# A nanobody against the EH domain of Increased rDNA silencing protein 4

A tryptophan lay on one helix of the target, its broad indole ring flanked by a serine and a glutamate. The site around it belonged to the EH domain of Increased rDNA silencing protein 4 from Yarrowia lipolytica, and the binder was a nanobody of 125 residues.

Target sequence: MSGENIGNDDVVVSDQNDAVHGYIVSRLWRRSRLPDERLSDIWELVDRCNDGTLDREGFLVGMWLVDQCLYGRKLPNKVDPRVWGSVGRL

Starting nanobody: QVQLVESGGGSVQAGGSLRLSCAASGRTDSINAMAWFRQAPGKERENVAVIKWIFDTTYYAESVKGRFTISRDNAKNTVYLQMNSLKPEDTAVYYCAASEKYSRYSHLESYSNYWGQGTQVTVSS

In silico complex, binder last:
Amino acid sequence: MSGENIGNDDVVVSDQNDAVHGYIVSRLWRRSRLPDERLSDIWELVDRCNDGTLDREGFLVGMWLVDQCLYGRKLPNKVDPRVWGSVGRL
Amino acid sequence: QVQLVESGGGSVQAGGSLRLSCAASGRTDSINAMAWFRQAPGKERENVAVIKWIFDTTYYAESVKGRFTISRDNAKNTVYLQMNSLKPEDTAVYYCAASEKYSRYSHLESYSNYWGQGTQVTVSS
């Protein structure tokens, strides 16, 4: 168990072997009212497990990308490797 | 240990319609995408349509866009291929496939873990 403080008290998942199931992600991301195709694009950008779940970093970057789209920004073709590195340090 | 059973194939005249069904059974909670492929005599198998589970996004081969629609019934673990405006070139054995991976690619050949036995579709001129 490592004490990560990501500011999301509603996440039931612990940090070591835990991943967020895609069903949970889809219900959460659909609250943004972004189109499902946009949400699918975000999922594909951050999905590193290829098993219907997102690891911690993928979930965090995915949430950030959802926010970026809500503020009118376009999705990148690829998430910058430096973004992955910065989220991993949190 | 997922079994896929296709149905709905048959013979139809050009311009007609058919609806294919693919029922998944067994340990279906591991499936993240399903697809239809087809193989005409003497040709390589080709991807026709894909549906991805998490956001229900779809992909279609260019040759079928606007004519074919893939959809699913979550409650029944069943995927459908509605085929309209059929052409003789659509004659093939149609296969259902399922993948445990949520692939970044629009095609699932490399990632498909399970395949059905196929159902024949014949479109006469």
């Amino acid at each position: 168990m490592s004490g990560e403080n990501i500011g999301n008290d509603d996440v039931v998942v612990s940090d070591q072997n835990d991943a967020v199931h895609g069903y949970i992600v889809s219900r959460l991301w659909r609250r943004s009212r972004l189109p499902d195709e946009r949400l699918s694009d975000i999922w594909e950008l951050v999905d590193r497990c290829n098993d219907g779940t997102l690891d911690r970093e993928g979930f965090l970057v995915g949430m950030w990308l959802v926010d970026q789209c809500l503020y009118g920004r376009k999705l990148p073709n690829k998430v910058d490797p430096r973004v992955w590195g910065s989220v991993g340090r949190l | 240990q997922v079994q896929l059973v296709e149905s709905g194939g048959g013979s139809v005249q050009a311009g007609g319609s058919l609806r294919l069904s693919c029922a998944a059974s067994g340990r279906t909670d591991s499936i993240n995408a399903m697809a239809w492929f087809r193989q005409a005599p003497g040709k390589e198998r080709e991807n026709v349509a894909v549906i991805k589970w998490i956001f229900d996004t779809t992909y279609y081969a260019e040759s079928v866009k606007g004519r074919f629609t893939i959809s699913r019934d979550n409650a029944k673990n069943t995927v459908y291929l509605q085929m309209n405006s059929l052409k003789p070139e659509d004659t093939a054995v149609y296969y259902c496939a399922a993948s445990e991976k949520y692939s970044r690619y629009s095609h699932l050949e490399s990632y498909s873990n399970y395949w059905g036995q196929g159902t024949q579709v014949t479109v006469s001129s």

All structures and outcomes here came from computation, with nothing measured in a lab. Residues are numbered sequentially along each chain, without an antibody numbering scheme.

In the starting model, the nanobody's CDR2 loop made most of the contacts. Its Ile54 and Phe55 lay against the target's Trp43, Lys52 formed a salt bridge with the target's Glu44, and Thr57 hydrogen-bonded to the target's Ser40. Tyr102 reached in from CDR3. A script chose the swaps, and each mutant was built on and compared with the best design so far, called the reference.

## 1. Asparagine in place of Ile54

The binder's Ile54, in CDR2, rested against the target's Gly22, Trp43 and Gly52. Asparagine there was predicted to be very damaging, and no reliable pose emerged. Glycines and an indole ring offer a largely nonpolar surface, where an amide would probably give up water without finding good partners.

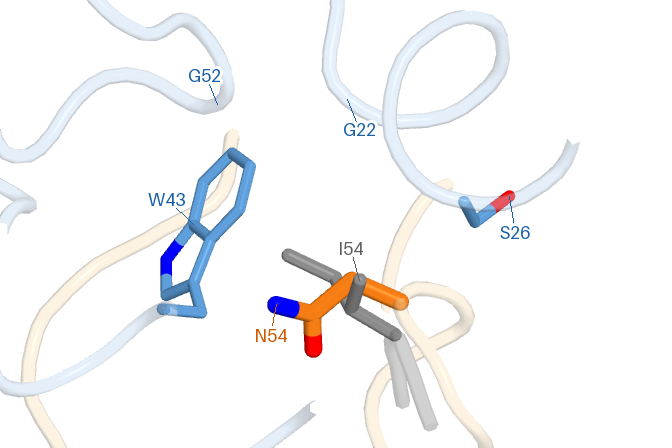
Asparagine in place of Ile54 near Gly22, Trp43 and Gly52, with the old side chain gray, the new one orange and target residues blue. Throughout, dashed lines are the polar contacts of just the one model drawn; the description keeps to bonds found in a majority of the models.

## 2. Leucine in place of Asn32, phenylalanine in place of Trp53

Asn32 in CDR1 grazed the target's Asp51 and Gly52, while Trp53 in CDR2 had no consistent contact. The modelled interaction got stronger, and this mutant became the reference. Leu32 settled against Gly52, and Phe53 brushed the target's Tyr23. Better nonpolar packing may explain the gain, though neither swap can be credited alone.

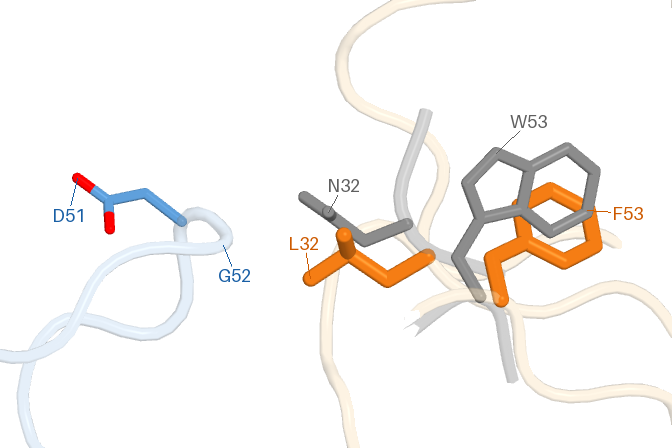
The swaps to Leu32 and Phe53, with the target's Asp51 and Gly52.

## 3. Tyrosine in place of His107

His107 sat in CDR3 without a stable hold on the target. Tyrosine was predicted to be highly advantageous and was carried into the reference. It made no lasting contact either, so the contacts do not explain the gain. An effect on the loop's shape is one possibility.

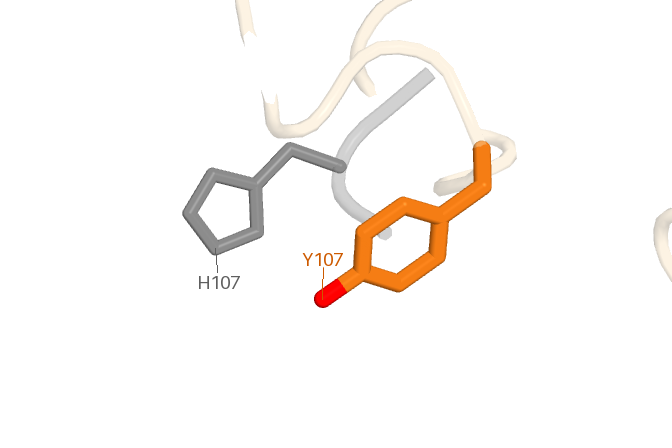
Tyrosine in place of His107, with the old binder overlaid on the new pose and no target residue near enough to draw.

## 4. Lysine in place of Ile54, serine in place of Thr57

In the reference, Ile54 touched the target's Gly22 and Trp43, and Thr57 lay against Asp36, Glu37 and Ser40. The double mutant was far inferior by the score and could not be placed with confidence. A charge against the indole is a plausible cause, but the loss of threonine's methyl group may have contributed.

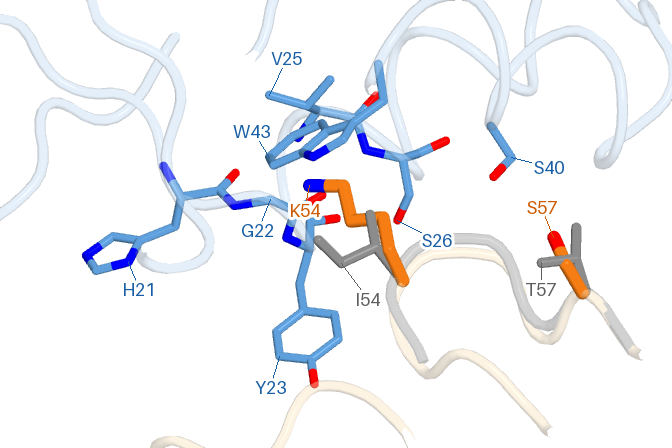
The swaps to Lys54 and Ser57, overlaid on the reference pose near the target's Gly22, Ser40 and Trp43.

## 5. Histidine in place of Phe53, leucine in place of Phe55

Phe53 only skimmed the target's Tyr23, whereas Phe55 nestled among its Ser26, Trp29, Asp36, Leu39, Ser40 and Trp43. Together the swaps were predicted to be very harmful.

His53 still skimmed Tyr23. Leu55 gained a backbone hydrogen bond to the target's Arg30, and Ile54 reached Gly52, but position 55 lost Asp36 and both tryptophans. That lost packing seemed the likelier cause, although this mutant could not separate the swaps.

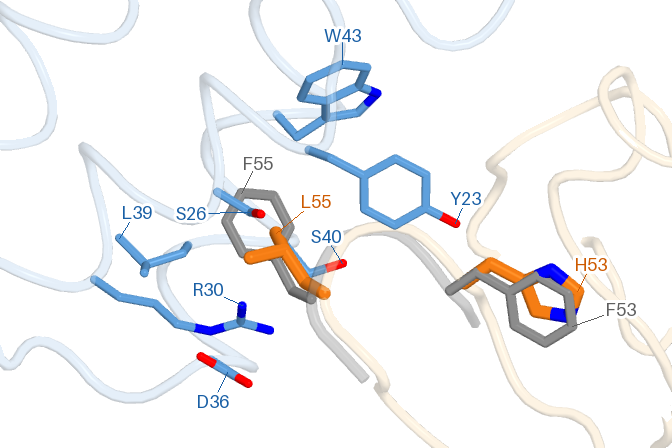
The swaps to His53 and Leu55, with the target's Tyr23, Arg30, Leu39 and Trp43.

## 6. Valine in place of Phe55

Phe55's ring spanned the pocket between the target's Trp29 and Trp43. With valine, the modelled interaction became much weaker. Val55 kept Asp36, Leu39 and Ser40 but reached neither tryptophan nor Ser26. Nearby, the binder's Thr57 lost Glu37, while Ile54 picked up Gly52. Valine is nonpolar, but it was probably too short to fill the space.

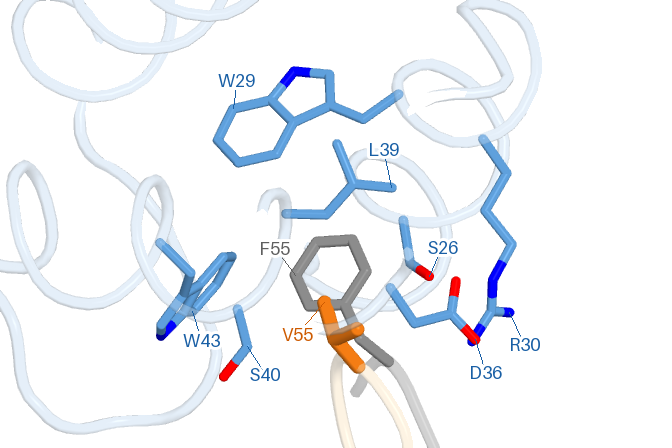
Valine in place of Phe55, among the target's Trp29, Leu39, Ser40 and Trp43.

## 7. Tyrosine in place of Ser103

Ser103 in CDR3 made only glancing contact with the target's Glu44. The swap was predicted to do severe damage. Tyr103 found no steady partner, and both its neighbours suffered: Tyr102 stopped packing against the target's Ser40, and Arg104 lost its backbone hydrogen bond to Glu44. The bulky ring may have pushed the loop out of position.

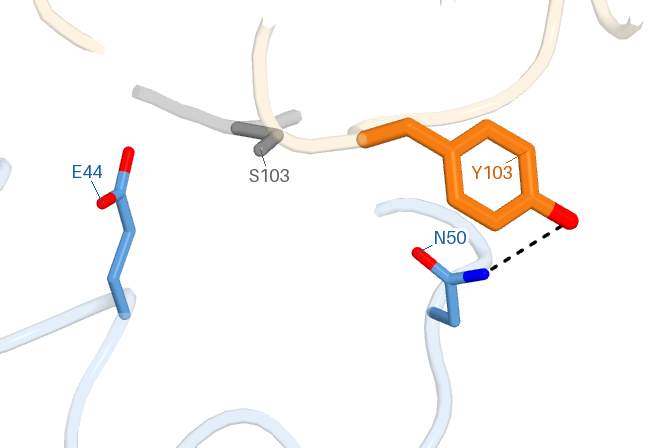
Tyrosine in place of Ser103, beside the target's Glu44 and Asn50.

## 8. Aspartate in place of Phe55

The target's Trp29, Leu39 and Trp43 gave Phe55 largely hydrophobic surroundings. The aspartate mutant scored as greatly inferior and yielded no trustworthy pose. Burying a carboxylate is costly, and the target's nearby Asp36 may have added repulsion.

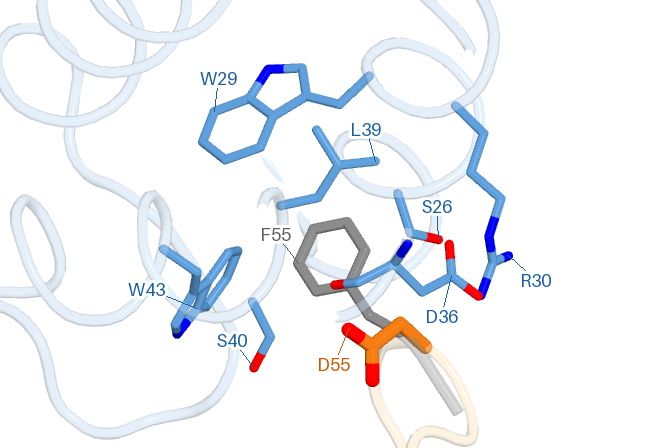
Aspartate in place of Phe55, overlaid on the reference pose near the target's Trp29, Asp36, Leu39 and Trp43.

## 9. Histidine in place of Ile54

Ile54 lay across the target's Gly22 and Trp43. Histidine made the modelled interaction far weaker, even though it touched the same residues. The contacts alone do not account for this. A flat, polar ring may simply suit this surface less well than a branched hydrocarbon.

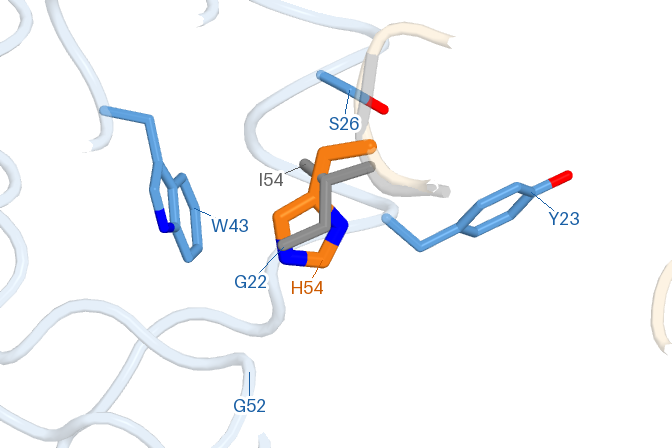
Histidine in place of Ile54, next to the target's Gly22 and Trp43.

## 10. Histidine in place of Tyr102, glutamine in place of Ser103

Tyr102 hydrogen-bonded to the target's Ser40 and pressed against Ser40, Trp43 and Glu44, while Ser103 grazed Glu44. This pair was predicted to be strongly harmful. His102 kept the hydrogen bond but no longer packed against Ser40, and Gln103 lightly touched Glu44 and Asn50. A smaller ring at 102, extra bulk at 103, or both could have been responsible.

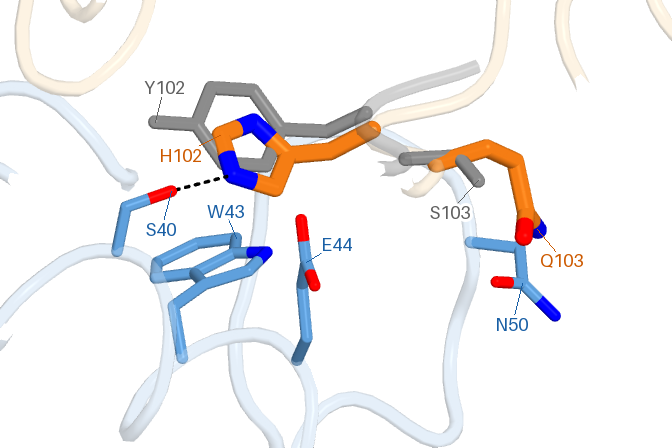
The swaps to His102 and Gln103, with the target's Ser40, Trp43, Glu44 and Asn50.

## 11. Arginine in place of Phe55

Phe55 contacted the target's acidic Asp36 as well as its two tryptophans. Arginine was far inferior by the score, with no dependable pose. Any attraction to Asp36 presumably failed to repay the cost of putting a long, charged side chain in a mostly nonpolar pocket.

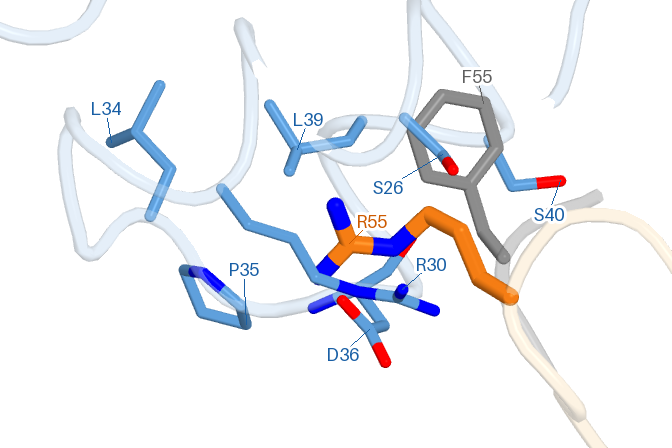
Arginine in place of Phe55, overlaid on the reference pose near the target's Arg30, Asp36 and Leu39.

## 12. Aspartate in place of Ile54

Ile54's partners, the target's Gly22 and Trp43, were both uncharged. The prediction for aspartate was severely damaging, and the complex had no convincing arrangement. As with asparagine, the likely problem was a water-loving group on a surface that suited hydrocarbon.

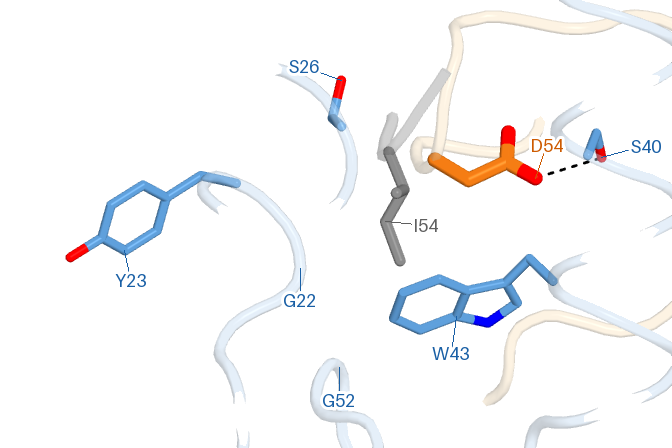
Aspartate in place of Ile54, near the target's Gly22, Trp43 and Gly52.

## 13. Leucine in place of Phe55

This time Phe55, with its contacts to the target's Trp29 and Trp43, was swapped for leucine while Phe53 stayed. The modelled interaction got much weaker, so leucine alone was enough to cause a large loss.

Leu55 retained only Ser26, Leu39 and Ser40. The binder's Ile54 gained contacts with Tyr23 and Gly52 and a backbone hydrogen bond to Arg30, but Leu32 lost Gly52 and Tyr102 lost its hold on Ser40. This suggests that the phenyl ring helped set the position of the whole nanobody.

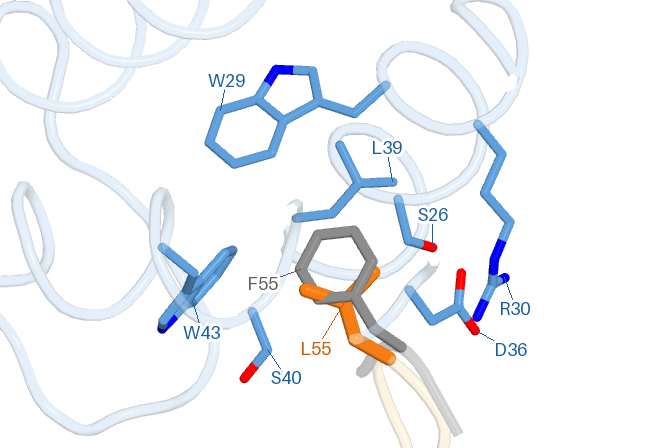
Leucine in place of Phe55, among the target's Ser26, Trp29, Leu39 and Trp43.

## 14. Valine in place of Ile54

Valine is one carbon smaller than the isoleucine that leaned on the target's Gly22 and Trp43. It was predicted to be harmful, though less so than the polar swaps here. Val54 kept both contacts, and the binder's Thr57 gained a hydrogen bond to Ser40. The chemistry probably suited the surface, but the fit may have been looser.

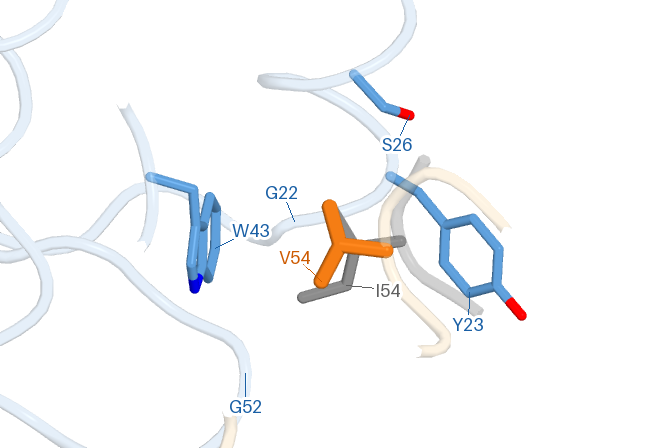
Valine in place of Ile54, beside the target's Gly22 and Trp43.

## 15. Leucine in place of Ile31

Ile31 in CDR1 just reached the target's Tyr23. Leucine was predicted to be tolerated, with no real change, and the reference kept isoleucine. Leu31 made no persistent contact, which suggests that the original touch contributed little.

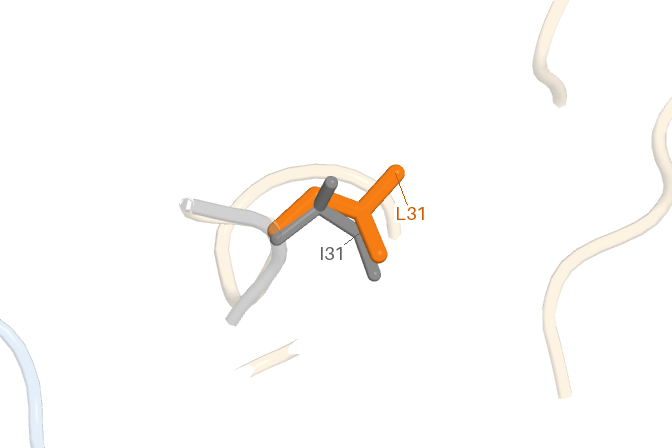
Leucine in place of Ile31, with no target residue close enough to draw.

## 16. Tyrosine in place of Arg104

Arg104 in CDR3 held the target's Glu44 through a salt bridge, side-chain packing and a backbone hydrogen bond. The tyrosine mutant was inferior by the score. Only the backbone bond survived, and the binder's Tyr102 lost its packing against Ser40. A neutral ring cannot pair with glutamate as arginine does, which probably explains the drop.

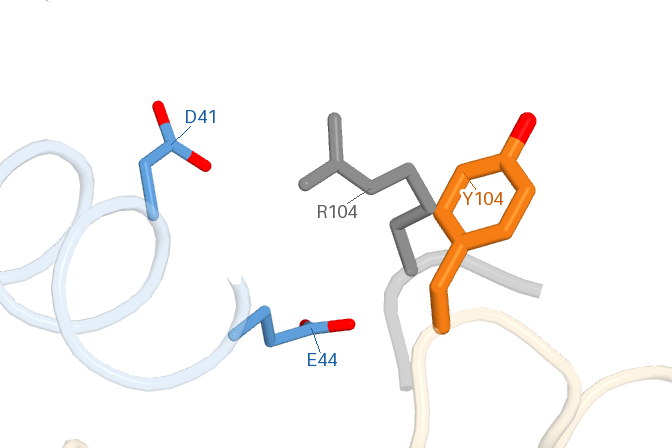
Tyrosine in place of Arg104, with the target's Asp41 and Glu44.

## 17. Serine in place of Asp56

Asp56 in CDR2 had a faint contact with the target's Arg30. Serine was predicted to be helpful, and this mutant became the reference. Ser56 lightly touched Arg30 and Asp36, and the binder's Ile54 gained a backbone hydrogen bond to Arg30. Removing a negative charge near the target's Asp36 may have let the loop sit closer.

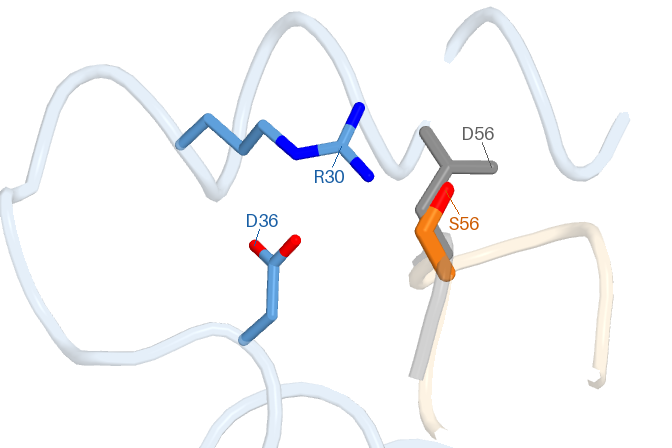
Serine in place of Asp56, near the target's Arg30 and Asp36.

## 18. Arginine in place of Thr58, phenylalanine in place of Tyr102

Thr58 in CDR2 had no regular partner, while Tyr102 hydrogen-bonded to the target's Ser40 and lay against Ser40, Trp43 and Glu44. The modelled interaction weakened sharply. Phe102 preserved the packing but lacked the hydroxyl for that bond. Arg58 made no steady contact, and Ser56 gained a backbone hydrogen bond to Asp36. The missing hydroxyl is a reasonable suspect, but the arginine cannot be ruled out.

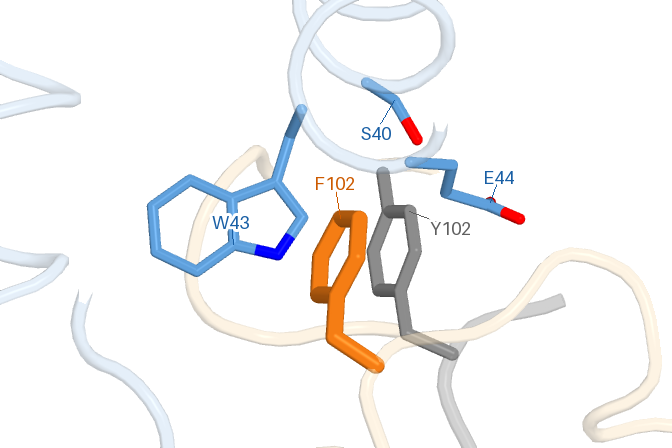
Phenylalanine in place of Tyr102, with the target's Ser40, Trp43 and Glu44.

## 19. Threonine in place of Phe55

Phe55 still occupied the pocket lined by the target's Trp29, Leu39 and Trp43. Threonine was predicted to be highly damaging and left the pose uncertain. It probably combined valine's short reach with a polar group that the pocket could not satisfy.

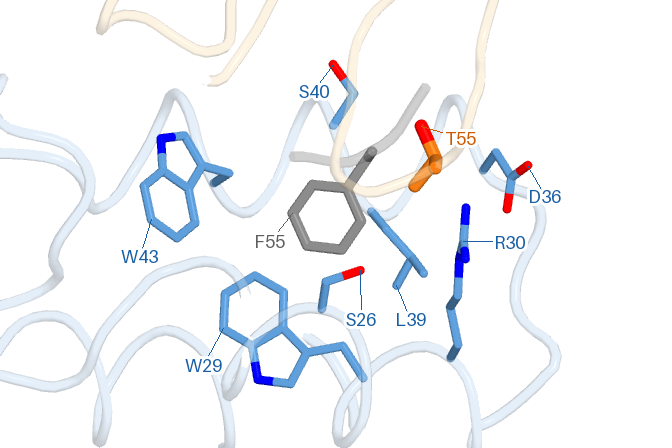
Threonine in place of Phe55, overlaid on the reference pose near the target's Trp29, Leu39 and Trp43.

## What the target asked of a binder

The best design was mutant 17, carrying Leu32, Phe53, Ser56 and Tyr107. It was far superior to the start by the score, and its interface was predicted with confidence.

Final nanobody: QVQLVESGGGSVQAGGSLRLSCAASGRTDSILAMAWFRQAPGKERENVAVIKFIFSTTYYAESVKGRFTISRDNAKNTVYLQMNSLKPEDTAVYYCAASEKYSRYSYLESYSNYWGQGTQVTVSS

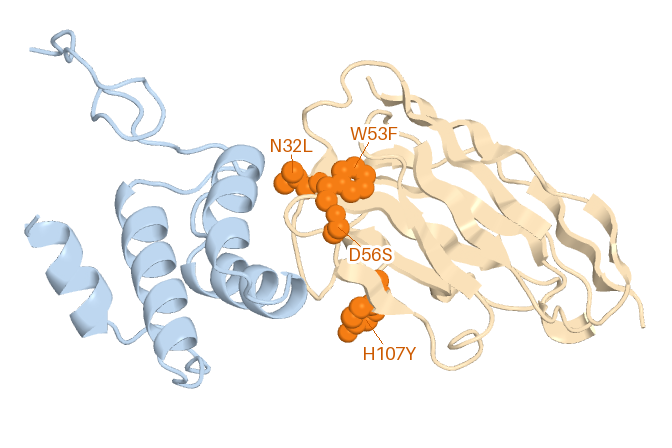
The final complex, with the target pale blue, the binder pale orange and side chains that differ from the start as orange spheres.

The predictions favored a hydrophobic core in CDR2. Position 55 called for phenylalanine, which reached both of the target's tryptophans, Trp29 and Trp43. Aliphatic, polar and charged replacements all fared much worse, and other aromatics went untested. Position 54 did best with isoleucine against the target's Gly22 and Trp43.

Around that core, the predictions favored positive charge facing the target's Glu44. Arg104 was preferred to tyrosine, and the binder's Lys52 made a second salt bridge, though it was never varied. Tyr102 offered a ring for Trp43 and a hydroxyl for Ser40, and Thr57 lay against Asp36 and Glu37, but both were changed only alongside other swaps.

The predicted gains came at the edges: a small, neutral serine at 56, Leu32 and Phe53 as a pair, and Tyr107 for reasons the contacts did not reveal. The models argued against shrinking the side chains at 54 and 55, making them polar or charged, adding bulk at 103, and giving up the arginine that paired with the target's Glu44.